A phenylalanine on one of the target's helices anchored this site, with the binder's framework and loops gathered around its ring. The target was a dehydrogenase from Rhizobium, possibly a single domain of it, and the binder was a nanobody. All structures and effects on binding were computed, not measured.

Target sequence: MTAYTDPLFKLEDTLIDLRALVTLALFAVEHADDETFAAQKSTFCTTLYLMQEKLAACDATHKDMWLADCDAYQAEARH

Starting nanobody: QVQLQESGGGLVQPGGSLTLSCAASGYDFSRYVMGWFRQAPGKENEGVAAILTSTGLTTYADSVKGRFTISRDNAKDTVYLRMNSLKPEDTAIYYCASNDGRSTYDLGFDYWGQGTQVTVSS

Backbone model:
Amino acid sequence: MTAYTDPLFKLEDTLIDLRALVTLALFAVEHADDETFAAQKSTFCTTLYLMQEKLAACDATHKDMWLADCDAYQAEARH
Amino acid sequence: QVQLQESGGGLVQPGGSLTLSCAASGYDFSRYVMGWFRQAPGKENEGVAAILTSTGLTTYADSVKGRFTISRDNAKDTVYLRMNSLKPEDTAIYYCASNDGRSTYDLGFDYWGQGTQVTVSS
Repeated sequence: MTAYTDPLFKLEDTLIDLRALVTLALFAVEHADDETFAAQKSTFCTTLYLMQEKLAACDATHKDMWLADCDAYQAEARH
Repeated sequence: QVQLQESGGGLVQPGGSLTLSCAASGYDFSRYVMGWFRQAPGKENEGVAAILTSTGLTTYADSVKGRFTISRDNAKDTVYLRMNSLKPEDTAIYYCASNDGRSTYDLGFDYWGQGTQVTVSS
């Protein structure tokens, strides 16, 4: 069952989303003067909060992969 | 492979409006950063607006803030640039560009359309 929800696939999806968030943030910094950036501050903050969310998802996926390896090792040792 | 096709350019009088479209094909459009860029004769390419298709978050260059609106329709894999209060300075070739998040080190835009001409003159 875990093959269809492979943690590596979940990690890839999270990294894709994170790269898109960084690209948007860089565009905002690169193409706005001070006044325009101030007017777009809430969007920039939202982008950073979403980056934090994606980082937490990466950590959760990594913990899931670790626990699955521990379970597989224990199952193999019984046999 | 991502492919982008712009449309909607044309000739318009100062103060007029146009809406550009960018149809995307390829991988998962709902995860793209889509951007509009423009290049006027003798000028460097400049960023105009960008949108994150998953959330609808947008950002704008100072030169177009308050006049242009970027939006998306994820059901049609299409991004729009509505341009209001057009000025002769907005005359340029407008390019749609994207990053689908699969480029490991390229935090810019990887895929580019062929461009559509916008001309603002009396």

Nanobody residues are numbered sequentially, not by an antibody scheme. That phenylalanine, target F27, lay against binder F37, A50, T59 and F109. Further along the helix, binder V33 covered target A20 and T23, and binder R31 formed a salt bridge with target D17. Each mutant was made from the best design so far, called the template.

## Mutant 1: T53I

T53I in CDR2 gave a predicted gain and became the template. Neither threonine nor isoleucine touched the target consistently, so direct contacts did not explain it. Elsewhere, binder R31 traded packing against target I16 for a salt bridge with target D13, and binder V33 reached target L24.

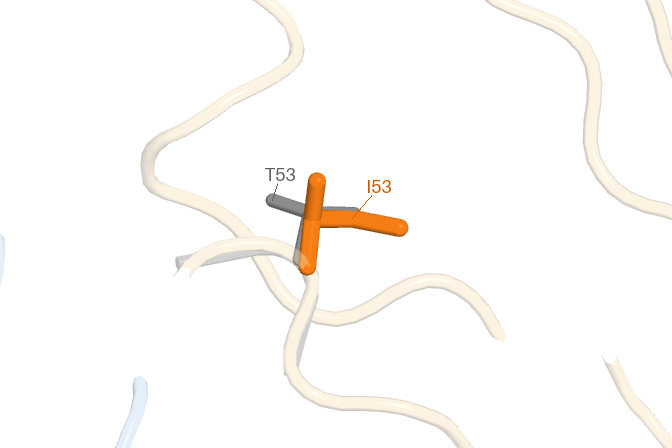
T53I, with the old side chain gray and the new one orange; target residues, blue in close-ups, are too distant to appear here. Here and below, any dashes link polar atoms that lie close in one sampled model; the text follows the consensus of the predictions, so the two can differ.

## Mutant 2: Y32L+T58Y

Y32L+T58Y left predicted binding about level, and the template stayed. The shorter leucine lost the contact between binder Y32 and target I16, while the new tyrosine only grazed target Q40 and T43. Binder R102 lost a salt bridge with target E12, but binder N99 settled against target T23, perhaps offsetting the losses.

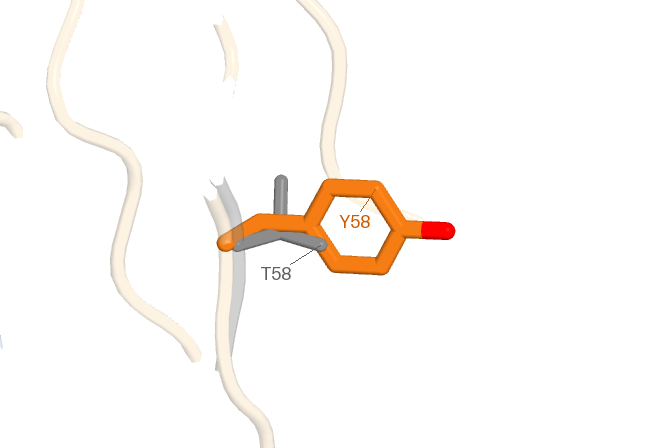
T58Y, with no target residue near enough to draw.

## Mutant 3: R31T+L57M

R31T+L57M brought a large predicted loss and was discarded. The mutant could not be placed reliably on the target. Threonine could not replace the salt bridges from binder R31 to target D13 and D17, but methionine may also have disturbed the fit of binder L57 against target T43 and T46.

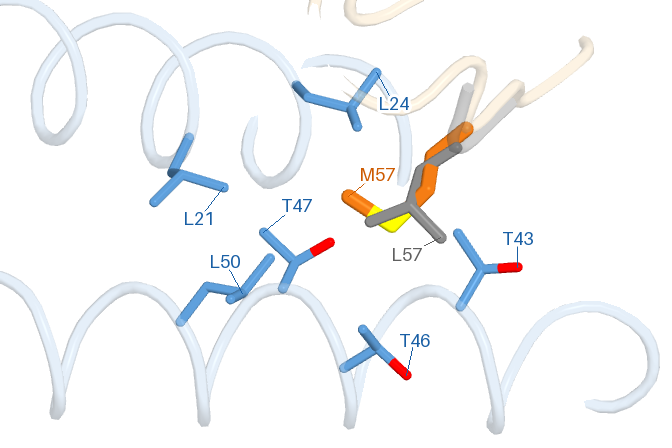
L57M among target L21, L24, T43, T46, T47 and L50.

## Mutant 4: R102K+L107Y

R102K+L107Y made little predicted difference and was not kept. Lysine preserved the charge of binder R102 but not its salt bridge with target E12. Tyrosine extended the packing of binder position 107 from target V22 to R19 and L26, keeping the backbone hydrogen bond to target T23. These effects may have cancelled.

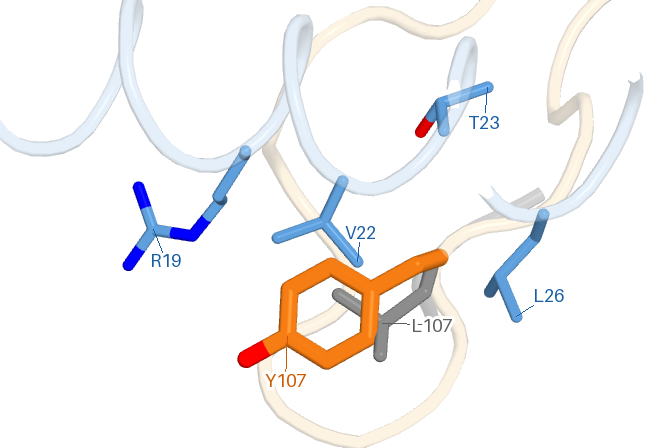
L107Y beside target R19, V22, T23 and L26.

## Mutant 5: L57H+G101W+G108Q

L57H+G101W+G108Q was predicted to diminish binding sharply, leaving the template unchanged. No dependable arrangement of the complex emerged. Binder G101 had skimmed target I16 and R19, and binder G108 target T23. Replacing glycines could have crowded or stiffened CDR3, though the more polar histidine at binder position 57 was another possible cause.

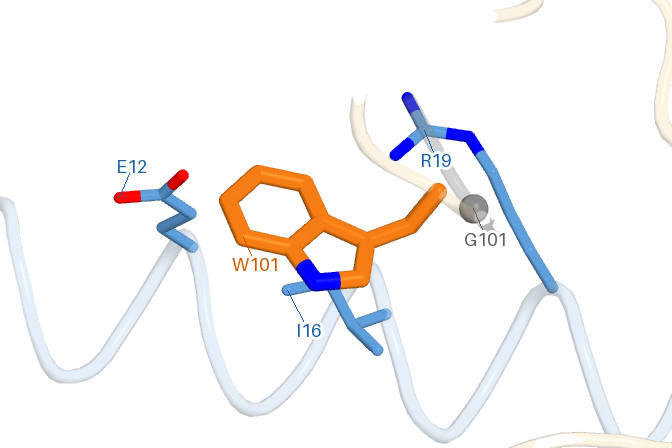
G101W, laid onto the template's pose, with target E12, I16 and R19.

## Mutant 6: L52F+L57M+N99Y

A large predicted loss followed L52F+L57M+N99Y, which was dropped. Its position on the target was too uncertain to read contacts from. Binder L52 had rested on target A20 and L21, with binder N99 close to the same helix, so aromatic rings there may have lacked room.

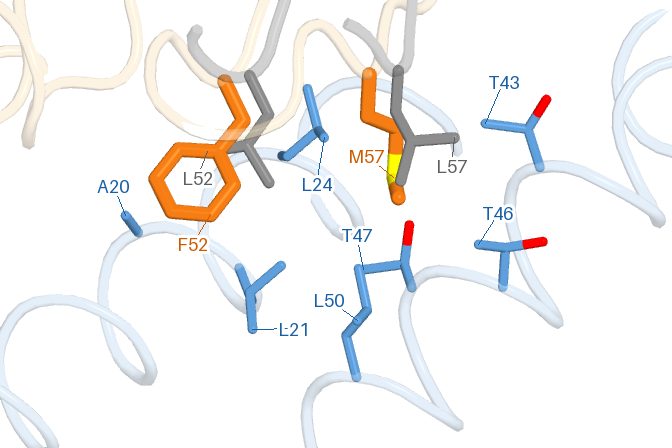
L57M and L52F near target A20, L21, L24, T43, T46 and L50.

## Mutant 7: R31W

R31W alone produced a large predicted loss, and the template stood. Tryptophan removed the positive charge that had paired with target D13 and D17, and no trustworthy binding geometry was found. This template probably depended on those salt bridges.

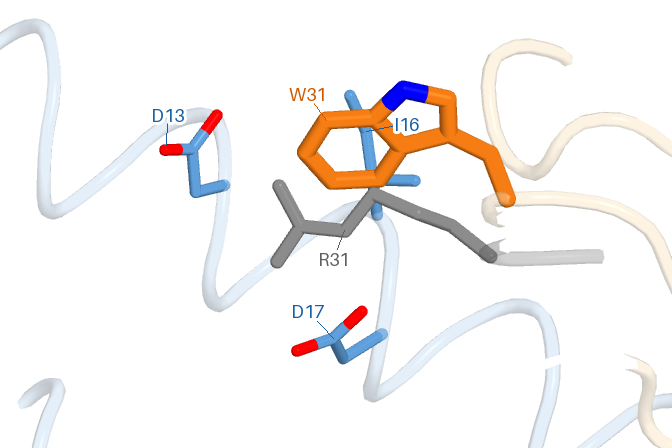
R31W beside target D13, I16 and D17.

## Mutant 8: T55K+T58S

T55K+T58S was predicted to boost binding, and both changes were carried forward. Binder T55 had only brushed target L50, whereas lysine packed against it, presumably through the hydrocarbon part of its long side chain. Serine, like the threonine before it, hardly met target T43. Binder R31 also regained target I16, and binder N99 gained target T23. Neither change was tested alone on this template.

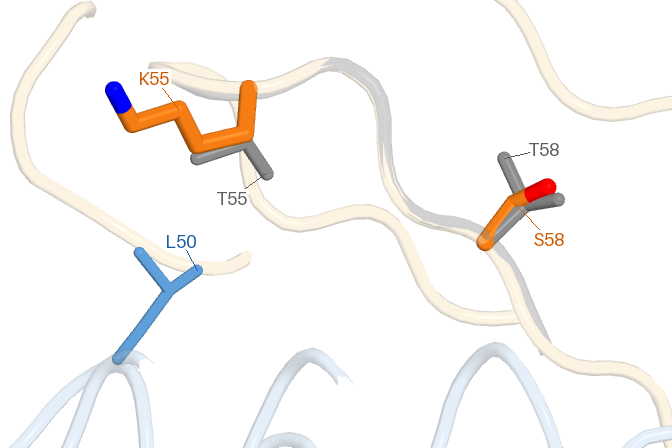
T55K and T58S with target L50.

## Mutant 9: V33Y+S103W+T104D

V33Y+S103W+T104D caused a steep predicted loss and was set aside. Despite its size, tyrosine lost the contact that binder V33 had with target L24. A backbone hydrogen bond to target R19 passed from binder position 103 to 104, and the one from binder L107 to target T23 disappeared. The added bulk may have displaced CDR3.

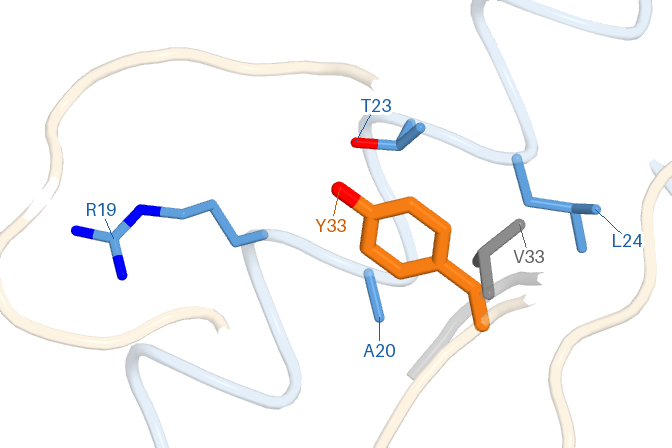
V33Y facing target R19, A20, T23 and L24.

## Mutant 10: I51V+T59K

I51V+T59K was predicted to diminish binding greatly and was not adopted. Binder position 51 stayed at the fringe of target L24. Lysine kept the packing of binder T59 on target F27 and A28 and added L24, but hydrogen-bonded to target T43 instead of Q40. Placing a charge among these nonpolar residues may have cost more than the packing returned.

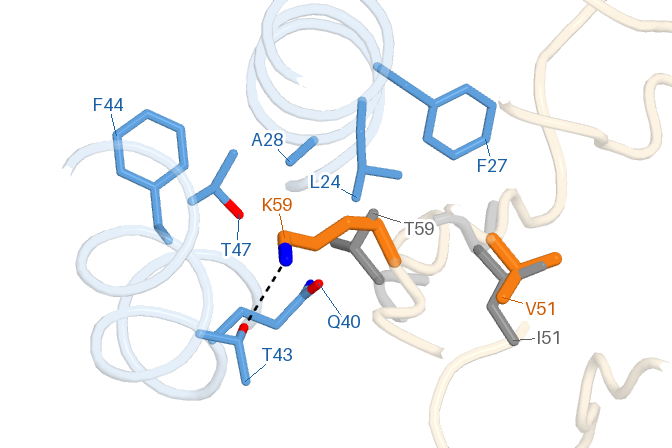
T59K and I51V near target L24, F27, A28, Q40 and T43.

## Mutant 11: A50W+L57F

With A50W+L57F came a large predicted loss, so the template remained. The complex could not be modelled with confidence. The methyl group of binder A50 already touched target F27, suggesting little space for tryptophan, and phenylalanine may have fitted poorly against target T43 and T46.

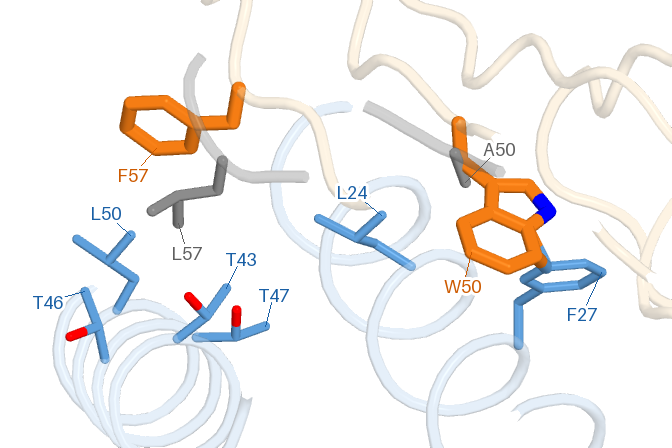
L57F and A50W with target L24, F27, T43, T46, T47 and L50.

## Mutant 12: L52I+G108H

L52I+G108H gave a predicted loss and was rejected. Isoleucine added target L21 and L24 to the leucine's contact with target A20, while histidine found no lasting partner. However, binder R31, K55 and N99 lost their packing on target D13, L50 and T23, respectively. A closer local fit may have come at the expense of the wider interface.

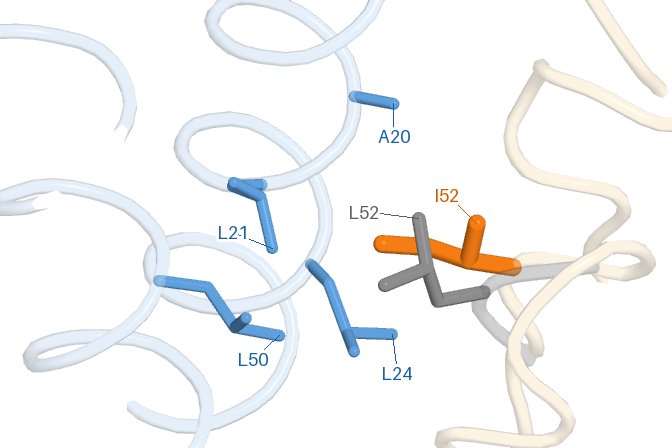
L52I beside target A20, L21, L24 and L50.

## Mutant 13: F29S+R31W+G101L

F29S+R31W+G101L yielded a predicted gain and became the template. Binder W31 gave up the arginine's salt bridges and lay against target D17, L21 and K54, where nonpolar side-chain segments could support a broad ring. Binder L101 kept the backbone hydrogen bond to target R19 and packed against target I16, as binder R102 now did too. Binder S29 made only glancing contact there.

R31W alone had brought a large predicted loss on an earlier template. Its accompanying changes, or the intervening T55K+T58S, may have let the ring settle.

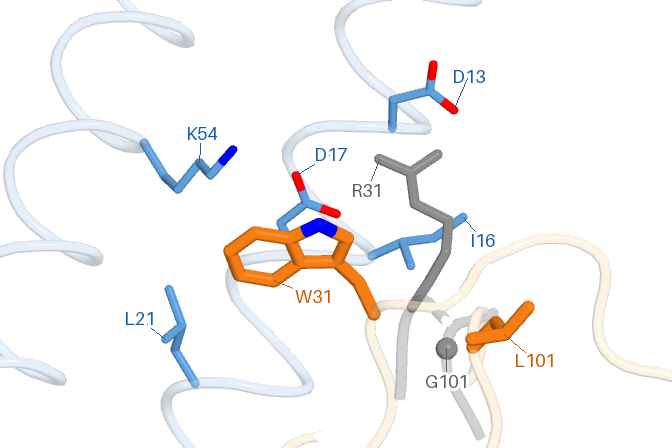
R31W and G101L with target D13, I16, D17, L21 and K54.

## Mutant 14: A50E+S58D+R102K

A50E+S58D+R102K led to a large predicted loss and was discarded. Glutamate put a charge against target F27, probably unfavorably, and binder F37 lost contact with that ring. Binder K102 still met target I16 but lacked the arginine's salt bridge with target E12. Binder position 58 remained peripheral.

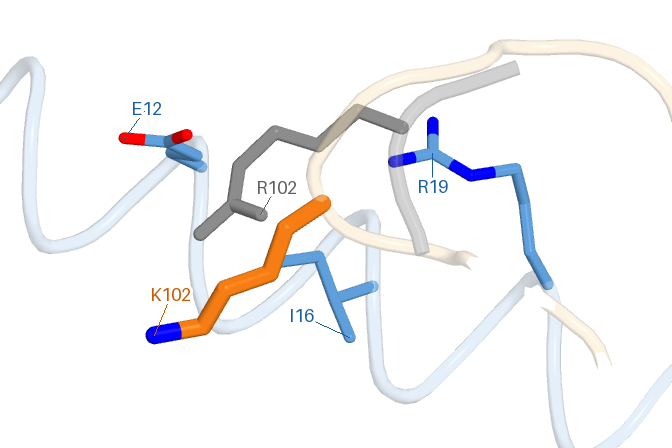
R102K near target E12, I16 and R19.

## Mutant 15: Y32W+N99L+L101Y

Y32W+N99L+L101Y was predicted to diminish binding severely, and the template held. Binder W32 made no stable contact, L99 gained packing on target R19 and A20, and binder Y101 kept the leucine's contacts. Yet binder R102 lost target E12 and I16, and binder V33 lost target L24. The new side chains may have pushed useful neighbors aside.

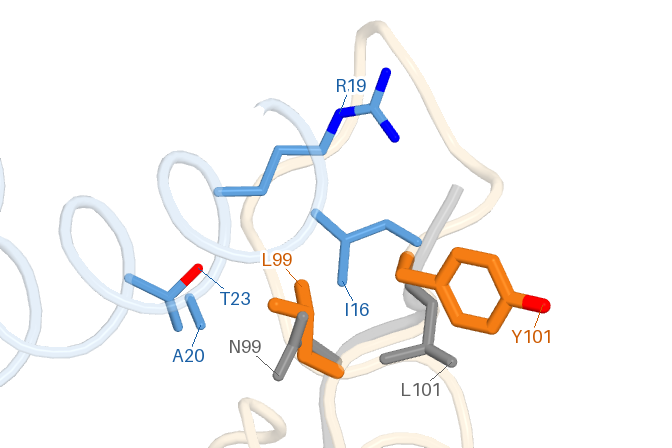
N99L and L101Y facing target I16, R19, A20 and T23.

## Mutant 16: W31R+K55T

W31R+K55T, which restored two starting residues, gave a large predicted loss and was not kept. Arginine recovered its salt bridges with target D13 and D17 but did not reach target L21 or K54, and threonine let go of target L50. In this template, that packing seemed to be worth more than the charge pairs.

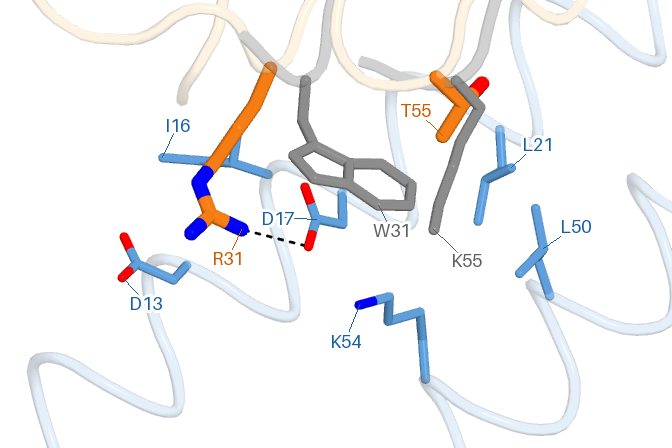
W31R and K55T with target D13, I16, D17, L21, L50 and K54.

## The resulting design

Mutant 13 was the best overall, carrying F29S+R31W+T53I+T55K+T58S+G101L. It showed a large predicted gain over the start, with an interface modelled at moderate confidence.

Final nanobody: QVQLQESGGGLVQPGGSLTLSCAASGYDSSWYVMGWFRQAPGKENEGVAAILISKGLSTYADSVKGRFTISRDNAKDTVYLRMNSLKPEDTAIYYCASNDLRSTYDLGFDYWGQGTQVTVSS

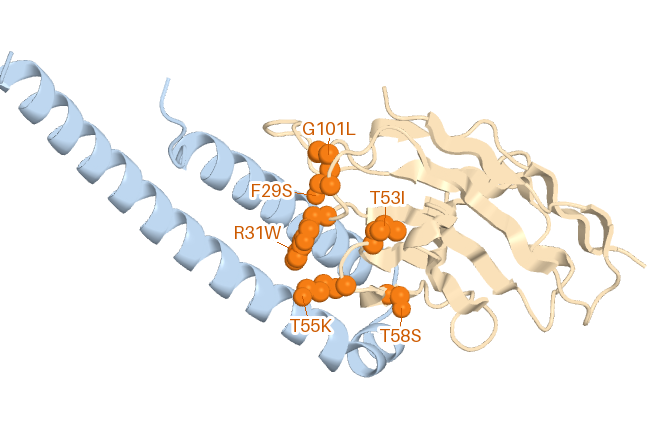
The final complex, with the target pale blue, the binder pale orange and side chains that differ from the start as orange spheres.

The predictions favored an uncharged pocket around target F27, built from aromatic binder F37 and F109 and compact A50 and T59. They also favored keeping modest aliphatic residues at binder V33, over target A20, T23 and L24, and at binder L57, against target T43 and T46. In CDR3, leucine at 101 covered target I16, arginine at 102 paired with target E12 where lysine did not, and backbone hydrogen bonds held target R19 and T23.

Toward target L21, L50 and K54, the preferred binder offered a broad ring at 31 and a long side chain at 55, although tryptophan was favored only alongside other changes. The predictions argued against bulk or charge at binder position 50, lysine at 59, a large ring at 33 and replacing L57, with the caveat that each was tried only in combination.